A nanobody against a copper-binding protein from Acidobacteriota

Our target is a copper-binding protein from Acidobacteriota, and the sequence we use may be just one domain of it. The site lies mostly on strands and loops, where methionines and aromatic side chains sit among charged residues.

The target sequence is: MKRRSFVTAALAAVCTACAKKGENRFDYGEAKKKYELKGVVVNLKPEDRVVVVKHEKIGDWMEAMTMEFPVPSAEEFGKLKPGAAIRATVNVNDMFFWLTGITVE

The binder starts as this nanobody: QLQLVESGGGLVQAGGSLRLSCTASGSIGNAGWFRQGPGKEREFVAVIFASGGSTYYVDSVKGRFTISRDNAKNTLYLQMNSLKSEDTAVYYCAARLPGDYTYLYWGKGTRVTVSS

None of these binders has been made or tested, so every structure and binding effect is a prediction. Residues are numbered sequentially along each chain, not by an antibody scheme.

We begin with G to Y at position 99, in the binder's third antigen-binding loop, and this candidate is predicted to bind worse. The glycine only grazes target D48 and E68. With tyrosine the binder cannot be placed reliably, so we can only suppose that the loop needs glycine's small size or flexibility.

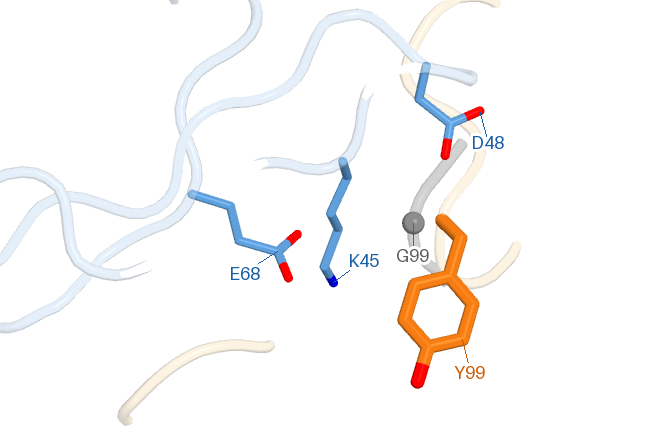
G to Y at position 99, with the old residue in gray, the new one in orange, and target K45, D48 and E68 in blue. These views use one predicted model apiece and draw its polar contacts as dashes; the text goes by what most predictions agree on, which may be fewer bonds.

In the same loop, Y to N at position 101 is computed to be strongly unfavorable. The tyrosine rests against target V50, E68 and P70, hydrogen-bonds to E68, and makes a backbone hydrogen bond to target Y28. Asparagine yields no dependable complex, perhaps because it is too short to span that surface.

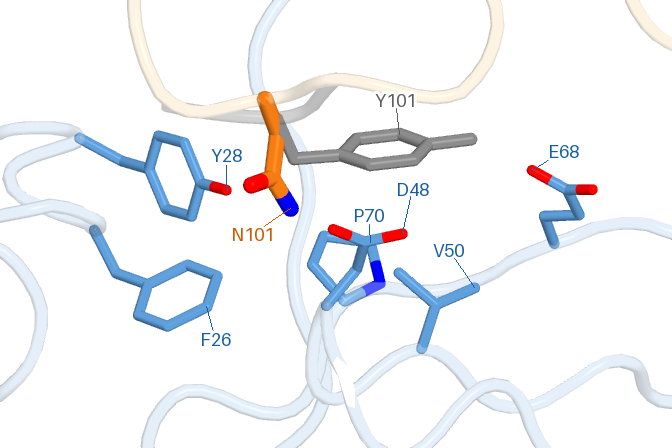
Y to N at position 101, with target Y28, V50, E68 and P70.

Y to D at position 103 gives a better predicted binder. The tyrosine merely brushes target K20, and the aspartate has no lasting partner on the target, so contacts do not explain the gain. We carry this mutation forward in the best design so far.

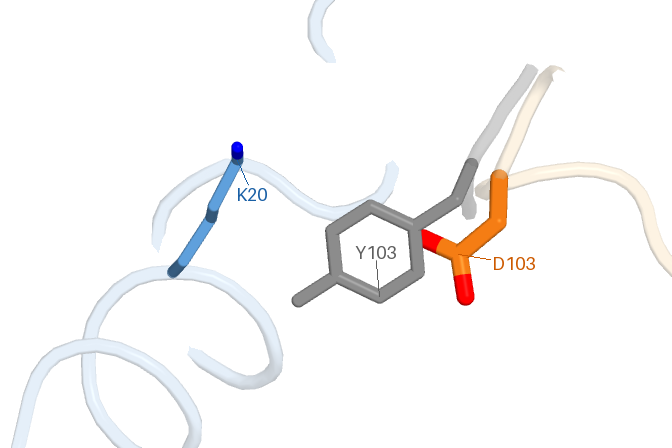
Y to D at position 103, with target K20.

On that background, Y to L at position 56 is predicted to bind worse. Here the tyrosine lies against target W61 and hydrogen-bonds to target K33. Leucine touches both but has no hydroxyl for that bond. Binder S54 gains a hydrogen bond to the backbone of target W61, while binder F44 and F49 lose target M95 and M67, respectively. The losses apparently outweigh the gain.

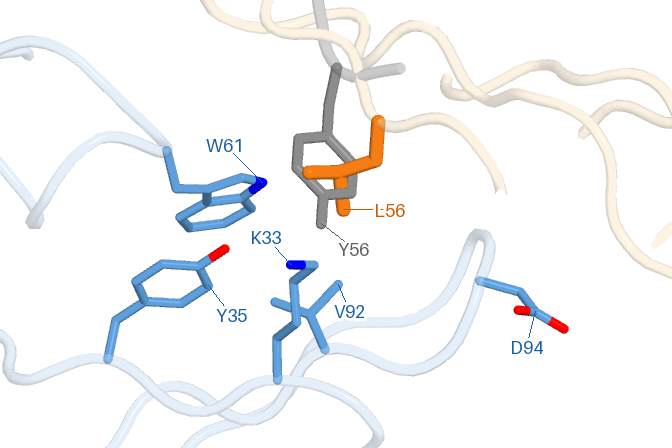
Y to L at position 56, with target K33, Y35 and W61.

At the base of the third loop, R to V at position 96 is computed to be unfavorable. Arginine leans on target F96, whereas valine keeps no consistent contact. Binder Y101 also loses its backbone hydrogen bond to target Y28, which suggests that the branched valine disturbs the loop.

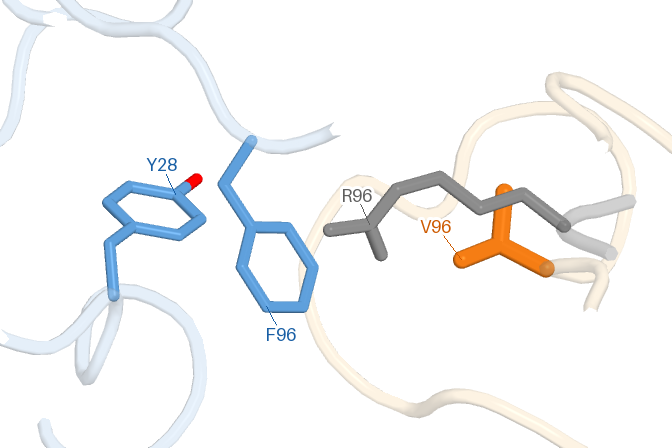
R to V at position 96, with target Y28 and F96.

Y to N at position 101 comes up again, now alongside binder D103, and is predicted to bind far worse. In the best design so far, the tyrosine reaches target F97 as well as its earlier partners. Asparagine again leaves the binder without a reliable placement.

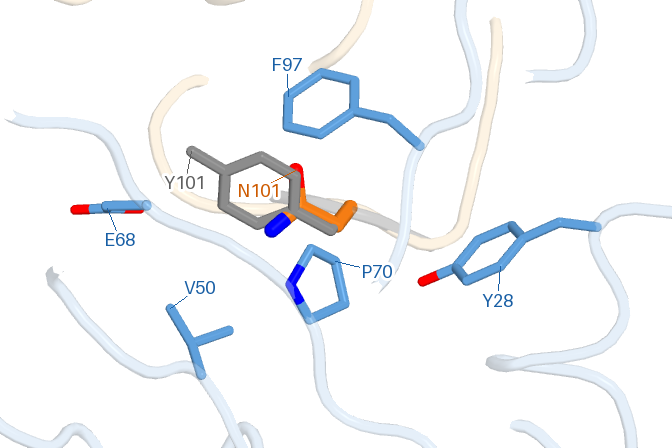
Y to N at position 101, with target Y28, V50, E68, P70 and F97.

With Y to K at position 101, we get a much poorer predicted binder. Lysine could in principle pair with target E68, but no trustworthy complex emerges. A flexible, charged chain seems no substitute for a ring lying across target V50, P70 and F97.

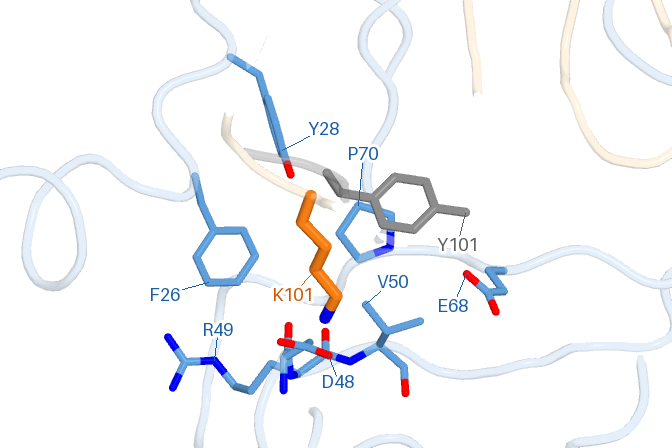
Y to K at position 101, with target Y28, D48, V50, E68 and P70.

The candidate with R to S at position 96 is predicted to bind far better. Serine gives up arginine's contact with target F96 and makes no stable replacement, so direct contacts do not account for this. Valine gives up the same contact, but serine spares the backbone hydrogen bond from binder Y101 to target Y28. A small polar residue may suit the loop's shape better than either alternative. The best design so far now carries S96 and D103.

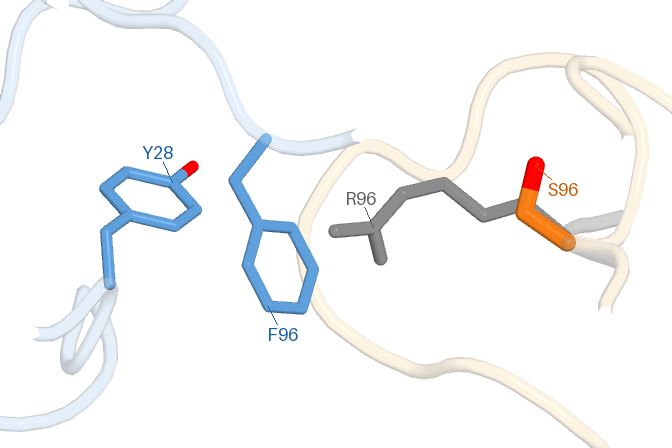
R to S at position 96, with target Y28 and F96.

Next, Y to V at position 101 is computed to be highly unfavorable, and the binder's position on the target becomes uncertain. Valine is hydrophobic, but presumably lacks the reach to cover target V50, P70 and F97, and its side chain cannot hydrogen-bond to target E68.

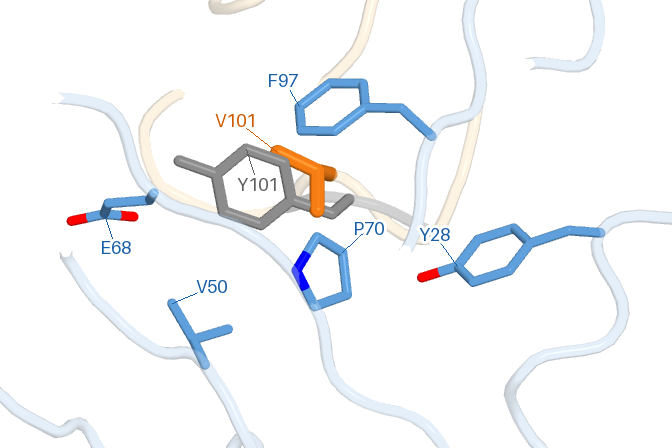
Y to V at position 101, with target Y28, V50, E68, P70 and F97.

In the binder's second loop, S to D at position 54 makes a far poorer predicted binder. Serine sits against target M62, and aspartate touches both M62 and M65. The likely cost is pressing a carboxylate, which prefers water, against nonpolar methionines. More contact need not mean a better fit.

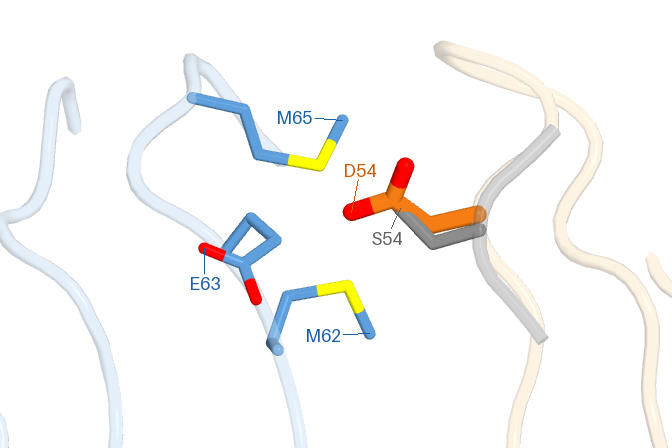
S to D at position 54, with target M62, E63 and M65.

A to Q at position 31, by the binder's first loop, is computed to be about neutral. Both side chains only skim target M95. Binder F49 loses its contact with target M67, at little apparent cost, and we keep the alanine.

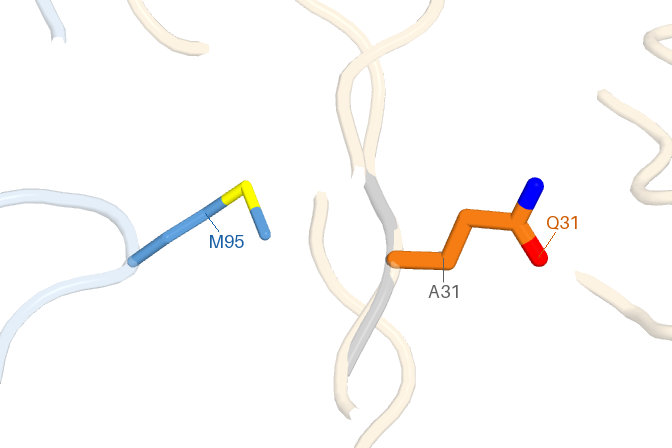
A to Q at position 31, with target M95.

Y to W at position 101 is predicted to bind much worse. Tryptophan preserves the backbone hydrogen bond to target Y28 and still covers target V50, E68 and P70. It misses the hydrogen bond to E68 and the contact with target F97, suggesting that tyrosine's hydroxyl and shape matter beyond its being aromatic.

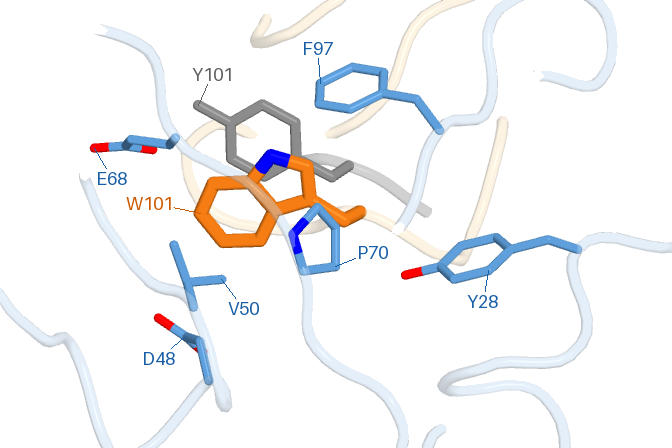
Y to W at position 101, with target Y28, V50, E68, P70 and F97.

For Y to R at position 101, the computed effect is strongly unfavorable. Arginine forms a salt bridge with target E68 and touches target Y28 and P70, but loses target V50 and F97 and the backbone bond to Y28. Elsewhere, binder S54 picks up target M65, binder T102 picks up target D27, and binder F49 loses target M67. The charge pair seems unable to replace the ring's fit.

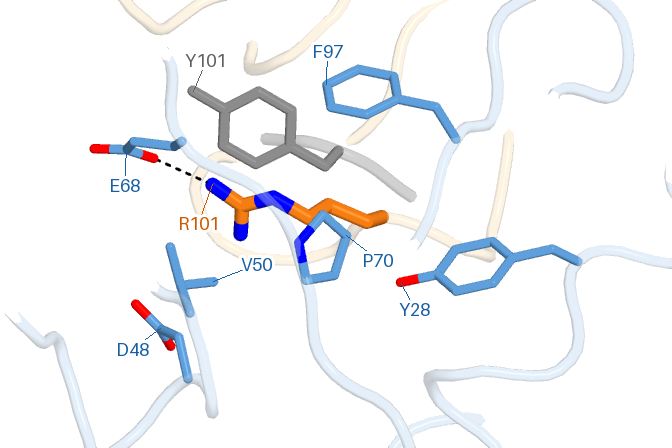
Y to R at position 101, with target Y28, V50, E68, P70 and F97.

At the start of the second loop, F to W at position 49 is predicted to bind about as well. Both rings contact target W61, M62 and F97, and tryptophan trades target M67 for V92 and M95. Binder S51 takes up target M67, binder Y56 shifts its packing from target W61 to K33, and binder T102 meets target F26. This looks like an even exchange, and phenylalanine stays.

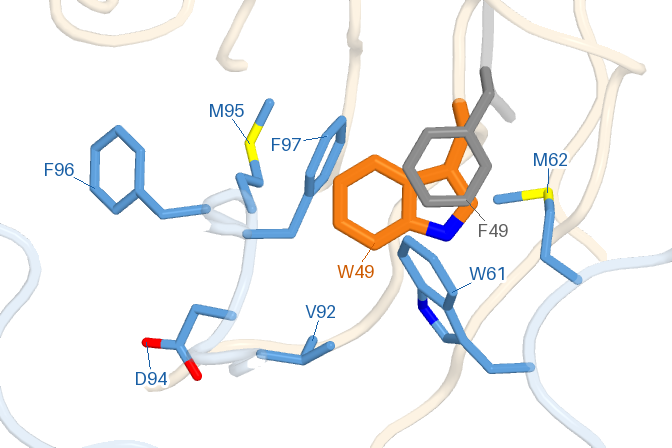
F to W at position 49, with target W61, M62, V92, M95 and F97.

Near the end of the third loop, L to T at position 104 gives a much poorer predicted binder. Leucine nestles against target M95 and F96, while threonine produces no convincing complex. A shorter, more polar side chain probably cannot cover this hydrophobic pair.

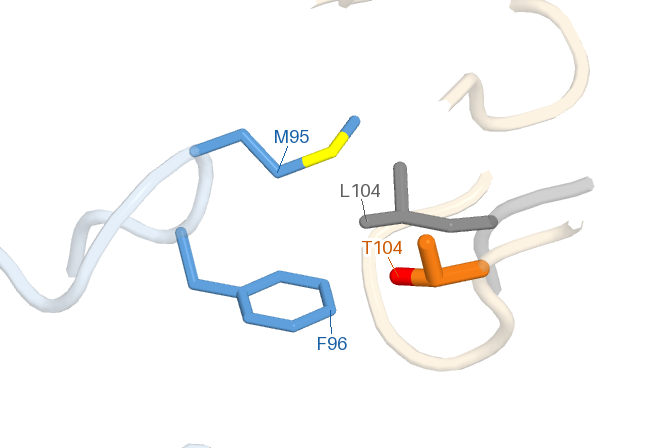
L to T at position 104, with target M95 and F96.

N to M at position 30, in the first loop, leaves predicted binding essentially unchanged. Asparagine makes only glancing contact with target M95 and F97, while methionine settles against target M95 and F96. The added packing brings no clear benefit, so the mutation is not kept.

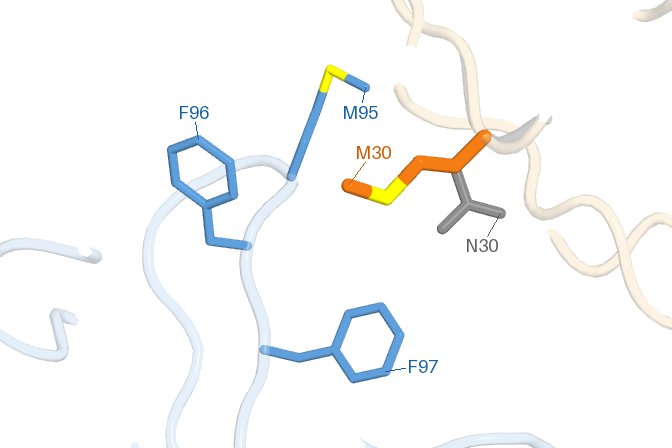
N to M at position 30, with target M95, F96 and F97.

L to F at position 104 is computed to be very unfavorable. Phenylalanine retains target F96 but loses target M95. Together with the threonine result, this suggests that the position needs leucine's shape as well as its hydrophobicity.

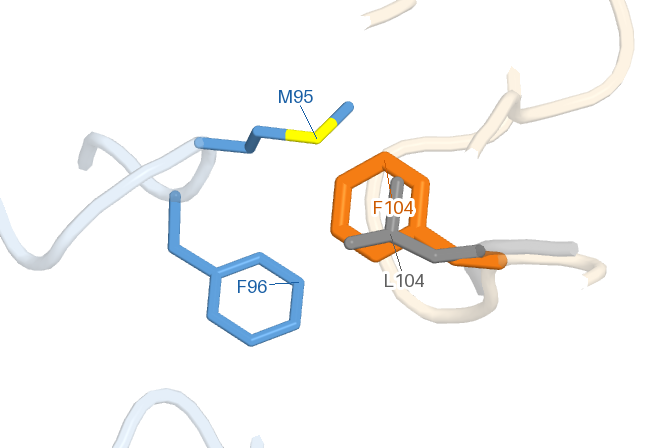
L to F at position 104, with target M95 and F96.

The best design overall combines Y to D at position 103 with R to S at position 96. Its interface is modelled with confidence, and it is predicted to bind far better than the starting nanobody.

Its sequence is: QLQLVESGGGLVQAGGSLRLSCTASGSIGNAGWFRQGPGKEREFVAVIFASGGSTYYVDSVKGRFTISRDNAKNTLYLQMNSLKSEDTAVYYCAASLPGDYTDLYWGKGTRVTVSS

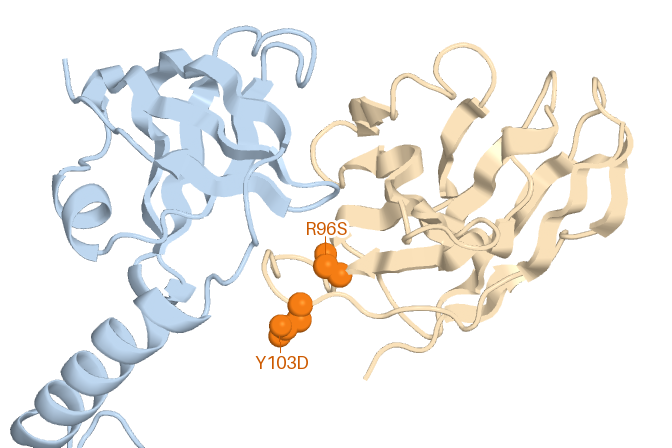
The final complex, with the target in pale blue, the binder in pale orange, and binder S96 and D103 as orange spheres.

So what does this target want? The predictions favor tyrosine at binder position 101, lying across target V50, P70 and F97 and hydrogen-bonding to E68, and leucine at 104, against target M95 and F96. They favor a large aromatic at binder position 49, facing target W61, M62 and F97, and tyrosine at 56 to engage target K33 and W61. Binder F34, F44 and V47 also surround target M95, although no candidate varies them.

Around these contacts, the predictions favor serine at binder position 96 and aspartate at 103, neither of which holds the target directly, along with the original glycine at 99. They argue against valine at 96, against aspartate at 54 beside the target's methionines, and against replacing binder Y101 or L104, even with side chains that look chemically similar.